The target is the putative catalytic core domain-containing protein of an NTP pyrophosphohydrolase MazG from the Parcubacteria group.

Target sequence: MTLEEFQKFIDEQDAFFRSLGKSASERERVLARTVKLSEELGELCDEVLASQGFQRAGKMETRDQNGLGDEFADVAIVTFLLAKSMNVDIMAALDRKVKKIKEKHNKQLESGSVA

Starting antibody Fv, numbered sequentially along each chain: VH: EVQLVESGGGLVQPGGSLRLSCATSGYPENIHSIHWVRQAPGKGLEWVASIKISSGSTNYNQRFKGRFTISLDKSKRTAYLQMNSLRAEDTAVYYCASEAFRALAYWGQGTLVTVSS VL: DIQMTQSPSSLSASVGDRVTITCRASQSIRNFLRIRLHWYQQKPGKAPKVLISYVSILRSGVPSRFSGSGSGTDFTLTISSLQPEDFATYYCQHYFSRLPTFGQGTKVEIK

Modelled complex:
């Protein structure tokens, strides 16, 4: 899956949830997606703890074979949905951040400084 | 107001199949998943299966895995429970419920499935 | 496999009584952010209704006479002054990952 395909999926999912018949304001939608992100992160943490033996989960036969990967994916999807509802171009933000990090590292290598 | 309505229950012979439907008037805020929960006459609640709205990911109570299949038609806002190889002990009221804020916050009225010769 | 065992299975009480229902997990319950243990009320012929989420958080519209507490393996639902509308069956429920498990229920009956 390309990033363009993923963004198209996010746009479709956002439109789908908006069409579901409840008249939520944009403010309510942003707050709901914020809470949902926290919930999905908690699910991911539970799967990580189970995979590392720190806490017994339900039996692996009762979980989806891709349970851990699905939890990582769910966190990413909700993050992109929240960004979209806040009118944040998350791909542009990622590009800018990655560029800044690379520039900082290059300046450190050129000058021998840590900053 | 979010409402869930189950349908498709009825009398079926052992070994038979039945498909239950759960139609919703809309999804609540922070909808996570749709669940099927059953209750045999005079007995407690038993979780059957769930399907996550965002991904379509499914989970099953191991007692029913292989015989029961949950699915979701997002465009119709309808979840389904396909029940195969039914046994007398599957006789119960089957509820659908929506999970929001990690609790089963909204429940339908239930549909009765009777498995009897 | 976390099993939830409620006690008592049934009890008889009078209006005004303090009622305590316990739910014991077969293993210590630990979640990253909050313990996903919930309490439901079911009246005869009706679907269950969530009363308390995350051990102790009262759902909107639920009377303040209901409270929940607990940690580890032991959790309680308390009704401080039983009312006529509180005669029902009560269930605890635990989530770990996406695996919900119900207790067997506690029936609260009029004495």
């Amino acid at each position: 899956m390309t990033l363009e395909e993923f963004q198209k999926f996010i746009d479709e999912q956002d439109a789908f949830f908006r069409s579901l018949g409840k008249s939520a304001s944009e403010r309510e939608r942003v707050l709901a997606r914020t809470v949902k992100l926290s919930e999905e992160l908690g699910e991911l943490c539970d799967e990580v703890l189970a995979s590392q033996g720190f806490q017994r989960a339900g039996k692996m036969e009762t979980r989806d074979q891709n349970g851990l990967g699905d939890e990582f994916a769910d966190v990413a999807i909700v993050t992109f949905l929240l960004a979209k509802s806040m009118n944040v171009d998350i791909m542009a933000a990622l590009d800018r951040k990655v560029k800044k990090i690379k520039e900082k590292h290059n300046k450190q290598l050129e000058s021998g400084s840590v900053a | 107001e979010v409402q869930l309505v189950e349908s498709g229950g009825g009398l079926v012979q052992p070994g038979g199949s039945l498909r239950l439907s759960c139609a919703t008037s809309g999804y609540p805020e922070n909808i996570h998943s749709i669940h099927w929960v059953r209750q045999a006459p005079g007995k407690g609640l038993e979780w059957v299966a769930s399907i996550k709205i965002s991904s379509g990911s499914t989970n099953y109570n191991q007692r029913f895995k292989g015989r029961f299949t949950i699915s979701l038609d997002k465009s119709k806002r309808t979840a389904y429970l396909q029940m195969n190889s039914l046994r007398a002990e599957d006789t119960a009221v089957y509820y659908c419920a929506s999970e929001a804020f990690r609790a089963l916050a909204y429940w339908g009225q239930g549909t009765l499935v009777t498995v009897s010769s | 496999d976390i099993q939830m065992t409620q006690s008592p299975s049934s009890l008889s009480a009078s209006v005004g009584d303090r009622v305590t229902i316990t739910c014991r997990a077969s293993q210590s319950i630990r979640n990253f952010l909050r313990i996903r243990l919930h309490w439901y009320q079911q009246k005869p012929g009706k679907a269950p209704k969530v009363l308390i989420s995350y051990v102790s958080i009262l759902r909107s519209g639920v009377p303040s006479r209901f409270s929940g507490s607990g940690s580890g393996t032991d959790f309680t639902l308390t009704i401080s002054s039983l009312q006529p509308e509180d005669f029902a069956t009560y269930y605890c429920q635990h989530y770990f990952s996406r695996l919900p498990t119900f207790g067997q229920g506690t029936k609260v009956e009029i004495k």

All structures are computer models, and every effect on binding is predicted from them rather than measured.

## Variant 1: CDR-L3

Light L99R leaves predicted binding unchanged. Leucine rests against target Gly58, whereas the longer, charged arginine only grazes Met60 in the same target loop. Heavy Arg102 gains a hydrogen bond to the target and light Asn31 loses one, so the changes may offset each other. The starting design remains the incumbent.

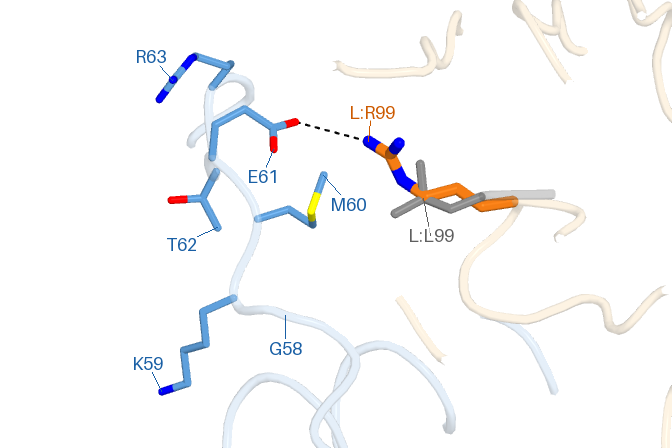
Light L99R beside target Gly58 to Arg63, with the old side chain gray, the new one orange and target residues blue. Here and below, any dashes link polar atoms that lie close in one sampled model; a bond that most other predictions lack is treated as absent in the text.

## Variant 2: CDR-H1 and CDR-L3

With heavy H32F and light S97A + L99I, predicted binding is again unchanged. The mutations remove the groups through which heavy His32 and light Ser97 hydrogen-bond to target Glu43 and Glu47, and reshape the side chain facing Gly58. The new residues cannot be placed reliably, so any compensation is unknown. None is kept.

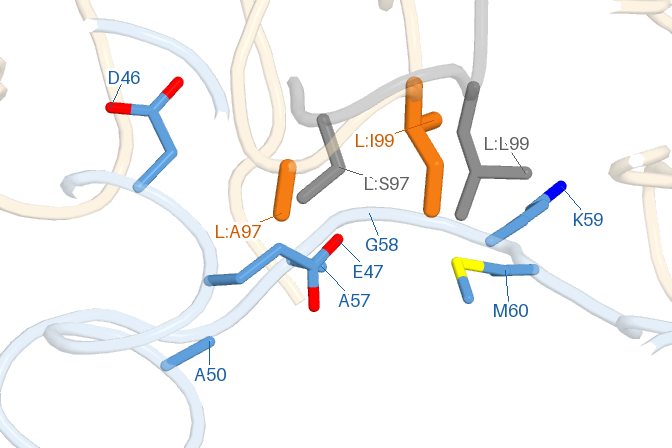
Light S97A + L99I near target Asp46, Glu47 and Gly58.

## Variant 3: CDR-H3, CDR-L1 and CDR-L2

Heavy F101Y with light I29V + Y54W is predicted to impair binding and is discarded. In the incumbent, heavy Phe101 skims target Glu39, light Ile29 skims Gln55, and light Tyr54 has no consistent contact. These sparse contacts do not explain the loss, and the variant's geometry is uncertain.

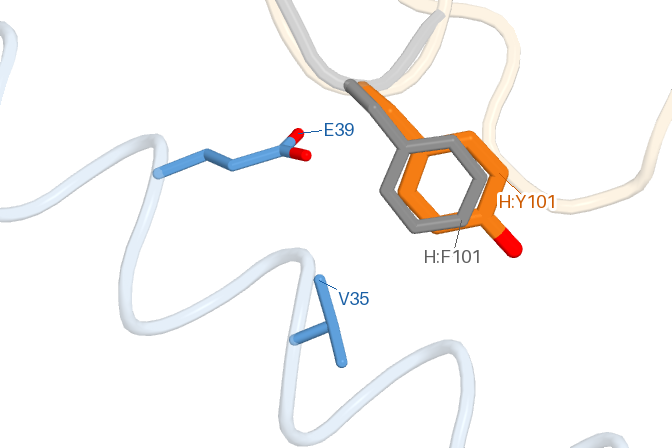
Heavy F101Y near target Val35 and Glu39.

## Variant 4: CDR-H3 and CDR-L3

Heavy R102T + light L99D makes no appreciable difference to predicted binding. Short polar residues replace the arginine lying against target Glu39 and the leucine against Gly58. Their placement is unresolved, but the result suggests that neither original side chain is essential here. The incumbent stands.

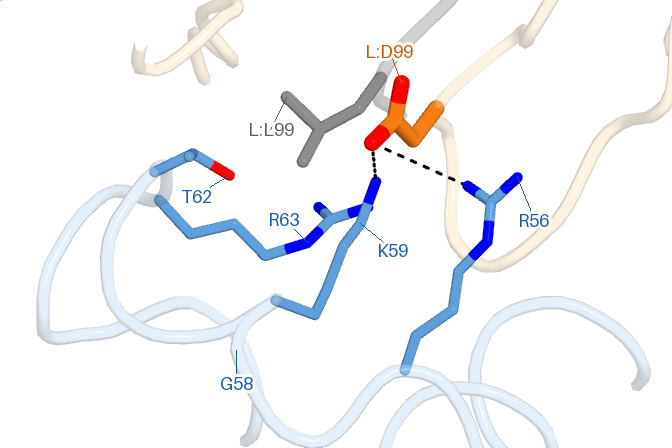
Light L99D near target Arg56, Gly58 and Lys59.

## Variant 5: CDR-H2, CDR-H3 and CDR-L3

Heavy S54L + F101L with light L99R gives a predicted gain and becomes the incumbent. Heavy Ser54 hardly reaches the target, but leucine packs against Gln13, Phe17 and Ile77, a largely hydrophobic patch suited to a greasy side chain. Heavy Leu101 exchanges a glancing contact for packing on target Val35 and a backbone hydrogen bond to Glu39. Light Arg99 moves from leucine's Gly58 contact to lie against Met60. Since L99R alone is neutral, the heavy mutations probably contribute, although their shares cannot be separated.

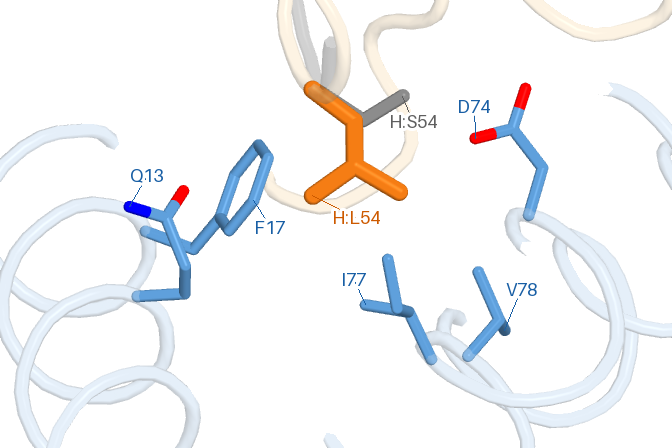
Heavy S54L among target Gln13, Phe17, Asp74, Ile77 and Val78.

## Variant 6: CDR-L2

Predicted binding is unchanged by light I57T, which is not retained. Neither isoleucine nor the smaller, polar threonine engages the target steadily, consistent with a position outside the interface.

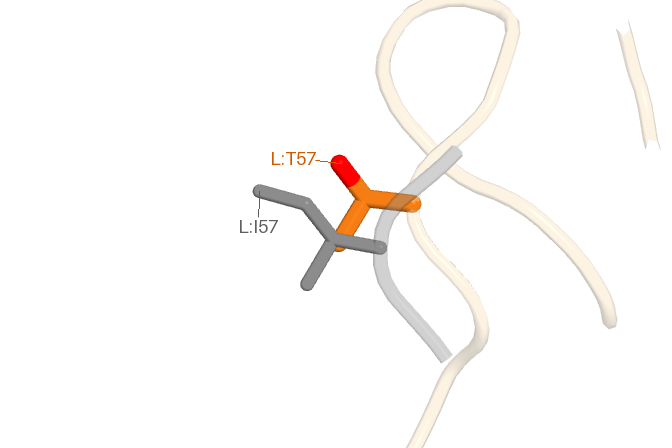
Light I57T, with no target residue close enough to be drawn.

## Variant 7: CDR-H1

Heavy N30S is neutral for predicted binding, and the incumbent stays. Asparagine brushes target Ala32, Lys36 and Glu39, while serine brushes only Ala32. Such marginal contacts apparently cost little to give up.

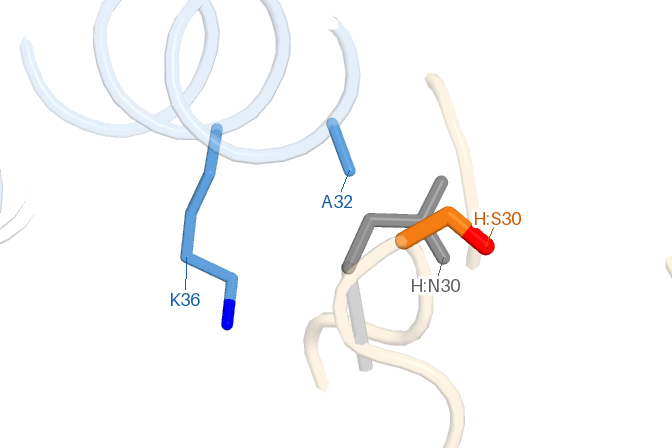
Heavy N30S beside target Ala32 and Lys36.

## Variant 8: CDR-H3

Heavy R102F is predicted to improve binding and is carried forward. Arginine forms a salt bridge with target Glu43 and a hydrogen bond to the Glu39 backbone, packing on both residues. Phenylalanine forfeits those polar bonds and lies against Glu39 and Gly42. Glycine leaves the helix surface open, so a flat ring may fit well there without the cost of burying a charge. Heavy Tyr27 also gains contacts with target Gly21, Ala24 and Arg29, so part of the benefit may be indirect.

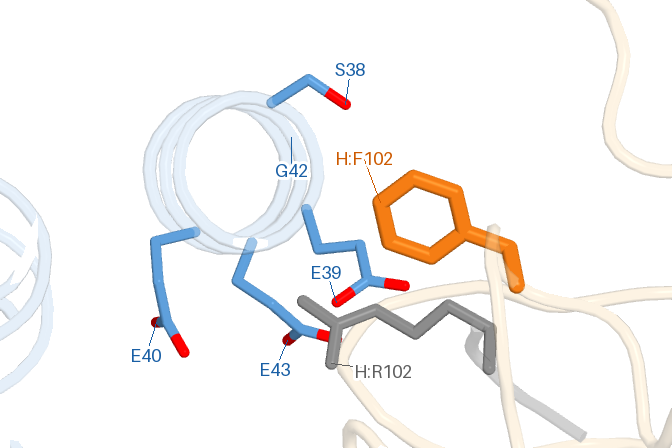
Heavy R102F against target Glu39, Gly42 and Glu43.

## Variant 9: CDR-H2 and CDR-L3

For heavy S57I + light F96Y, predicted binding is weaker, and both mutations are dropped. Heavy Ser57 has no stable contact, whereas isoleucine puts a nonpolar group against target Asp70. Light Tyr96 keeps phenylalanine's packing on Asp46, Gln55 and Ala57 and hydrogen-bonds to the Asp46 backbone, but loses Leu49. Heavy Tyr27 also surrenders its recent gains. Lost packing may outweigh the new bond, though neither mutation is tested alone.

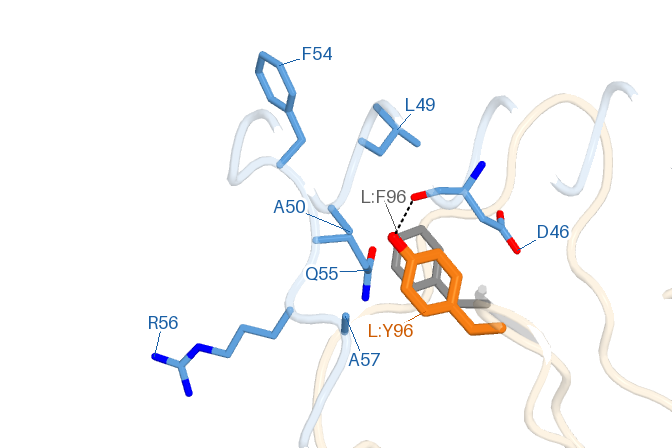
Light F96Y among target Asp46, Leu49, Gln55 and Ala57.

## Variant 10: CDR-L3

Light S97A + R99L produces a predicted loss, leaving the incumbent in place. Ala97 retains the backbone hydrogen bond to target Asp46 but lacks serine's hydroxyl for bonding to Glu47. Leu99 packs on Gly58 and Met60 but cannot reproduce arginine's hydrogen bond to the Met60 backbone. Either lost bond could matter.

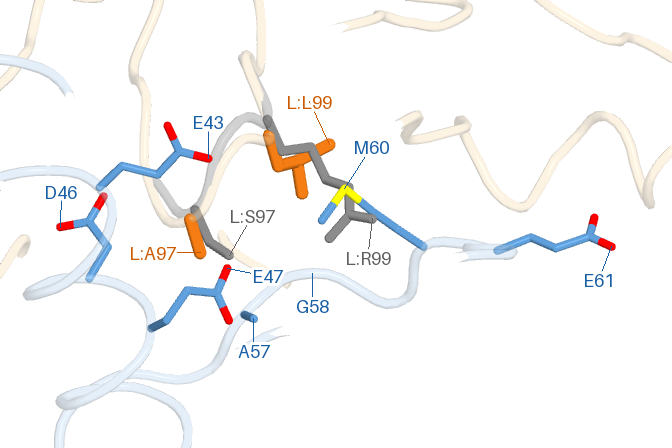
Light S97A + R99L near target Asp46, Glu47, Gly58 and Met60.

## Variant 11: CDR-L3

Light S97A alone leaves predicted binding unchanged and is not adopted. The bond to target Glu47 again disappears while that to Asp46 persists, so the hydroxyl seems dispensable. The preceding loss therefore points to R99L, alone or together with S97A. Because arginine offers no advantage in the starting design, its value probably depends on the surrounding mutations.

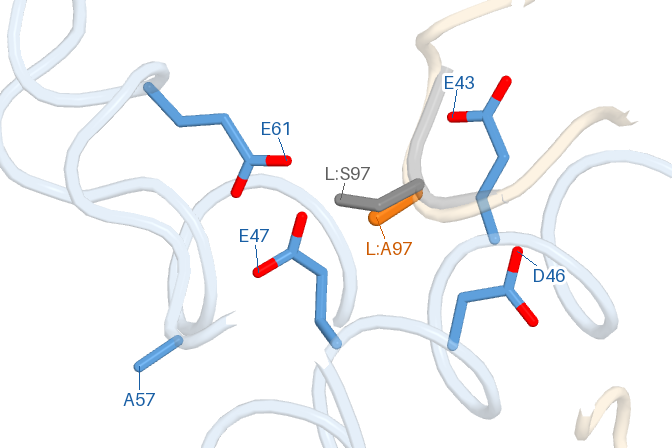
Light S97A near target Asp46 and Glu47.

## Variant 12: CDR-H1 and CDR-H3

Predicted binding is stronger with heavy P28L + A100K, which becomes the incumbent. Leu28 makes less contact with target Leu20 than proline does, and Lys100 only grazes Val35 and Glu39, where alanine grazes Glu39. Direct contacts thus explain little. Lysine may ease local electrostatic repulsion, since heavy Glu99 no longer lies close to target Glu43, but an effect of removing proline on loop shape is also possible.

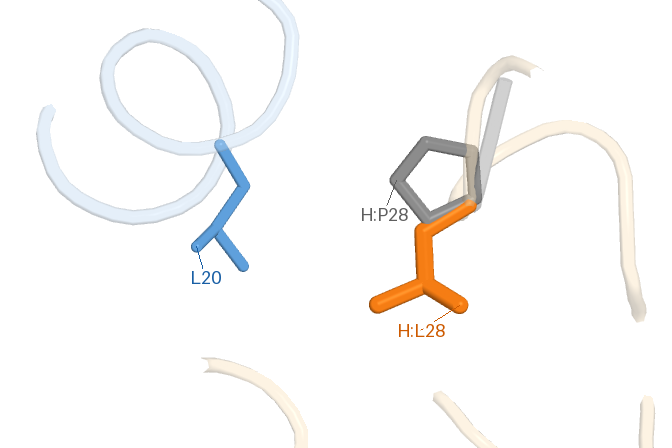
Heavy P28L beside target Leu20.

## Variant 13: CDR-H3 and CDR-L3

Heavy L101K + F102W with light S97F reduces predicted binding and is set aside. Heavy Lys101 and Trp102 preserve their predecessors' contacts with target Val35, Glu39 and Gly42, although one adds charge beside a valine and the other adds bulk. Light Phe97 replaces serine's hydrogen bonds to Asp46 and Glu47 with a ring pressed against Glu47 and Glu71. Light Arg36 also loses its bond to the Gly42 backbone. Crowding or poorly matched polarity is plausible, but no single mutation can be blamed.

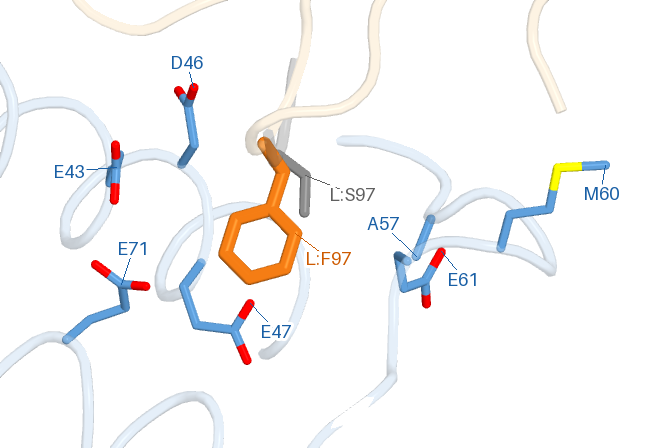
Light S97F near target Asp46, Glu47 and Glu71.

## Variant 14: CDR-L1

Light F32Y yields neither a predicted gain nor a loss, so phenylalanine stays. Both rings pack on target Cys45, and the added hydroxyl finds no evident partner.

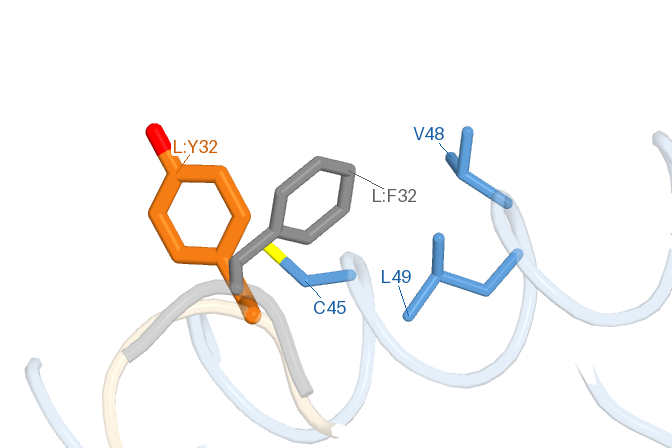
Light F32Y beside target Cys45, Val48 and Leu49.

## Variant 15: CDR-H1 and CDR-L1

Heavy H32D + light Q27K causes a large predicted loss and is rejected. Heavy His32 packs on target Glu39 and Glu43 and hydrogen-bonds to the latter. Aspartate loses that bond and brings a negative charge close to Glu39, Glu40 and Glu43. Light position 27 is peripheral, with either residue just brushing target Arg56. Repulsion at heavy 32 is the likeliest cause, especially as uncharged phenylalanine is tolerated in variant 2, although H32D is not isolated.

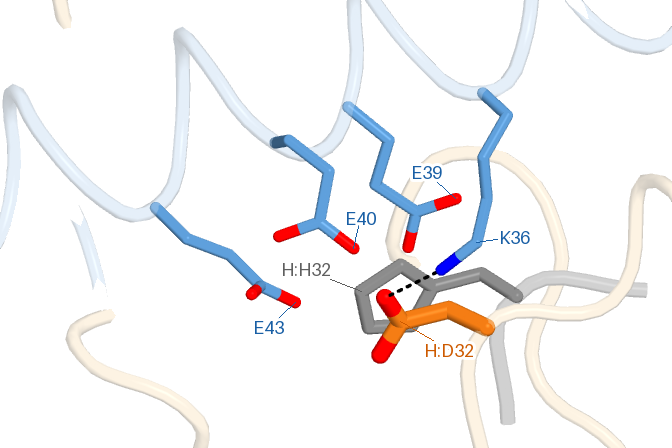
Heavy H32D facing target Lys36, Glu39, Glu40 and Glu43.

## The resulting design

The best design is variant 12, carrying heavy P28L + S54L + A100K + F101L + R102F and light L99R. Its interface is modelled with confidence, and its predicted binding is much stronger than that of the starting design.

Final sequences: VH: EVQLVESGGGLVQPGGSLRLSCATSGYLENIHSIHWVRQAPGKGLEWVASIKILSGSTNYNQRFKGRFTISLDKSKRTAYLQMNSLRAEDTAVYYCASEKLFALAYWGQGTLVTVSS VL: DIQMTQSPSSLSASVGDRVTITCRASQSIRNFLRIRLHWYQQKPGKAPKVLISYVSILRSGVPSRFSGSGSGTDFTLTISSLQPEDFATYYCQHYFSRRPTFGQGTKVEIK

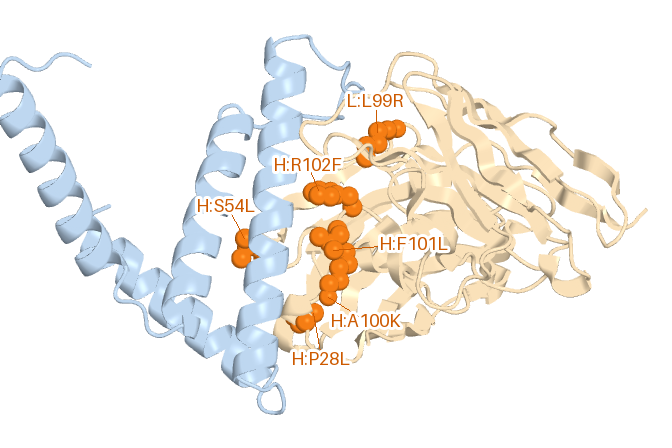
The final complex, with the target pale blue, the binder pale orange and side chains that differ from the start as orange spheres.

The predictions favor a binder that meets the target's acidic helices with positive or hydrogen-bonding groups. Heavy Lys52 forms salt bridges with target Glu40, Glu43, Glu71 and Asp74, heavy His32 bonds to Glu43, and light Arg36 pairs with Asp46. Lys52 and Arg36 are never mutated, so their importance is inferred from contacts alone.

Around these polar contacts, the models favor nonpolar packing: leucine at heavy 54, finally against target Asp74 and Val78, leucine at heavy 101 against Val35, and phenylalanine at heavy 102 over Gly42, the only improvement isolated by a single mutation. Aromatic rings at heavy 27, light 32 and light 96 cover target Ala24 and Arg29, Cys45, and Leu49 and Ala57, respectively. Lysine at heavy 100 and arginine at light 99 appear worth retaining in this context.

The predictions argue most strongly against negative charge at heavy 32. More tentatively, they disfavor tyrosine at heavy 101 or light 96, lysine at heavy 101, tryptophan at heavy 102 and a bulky ring at light 97, each seen only in combination with other mutations.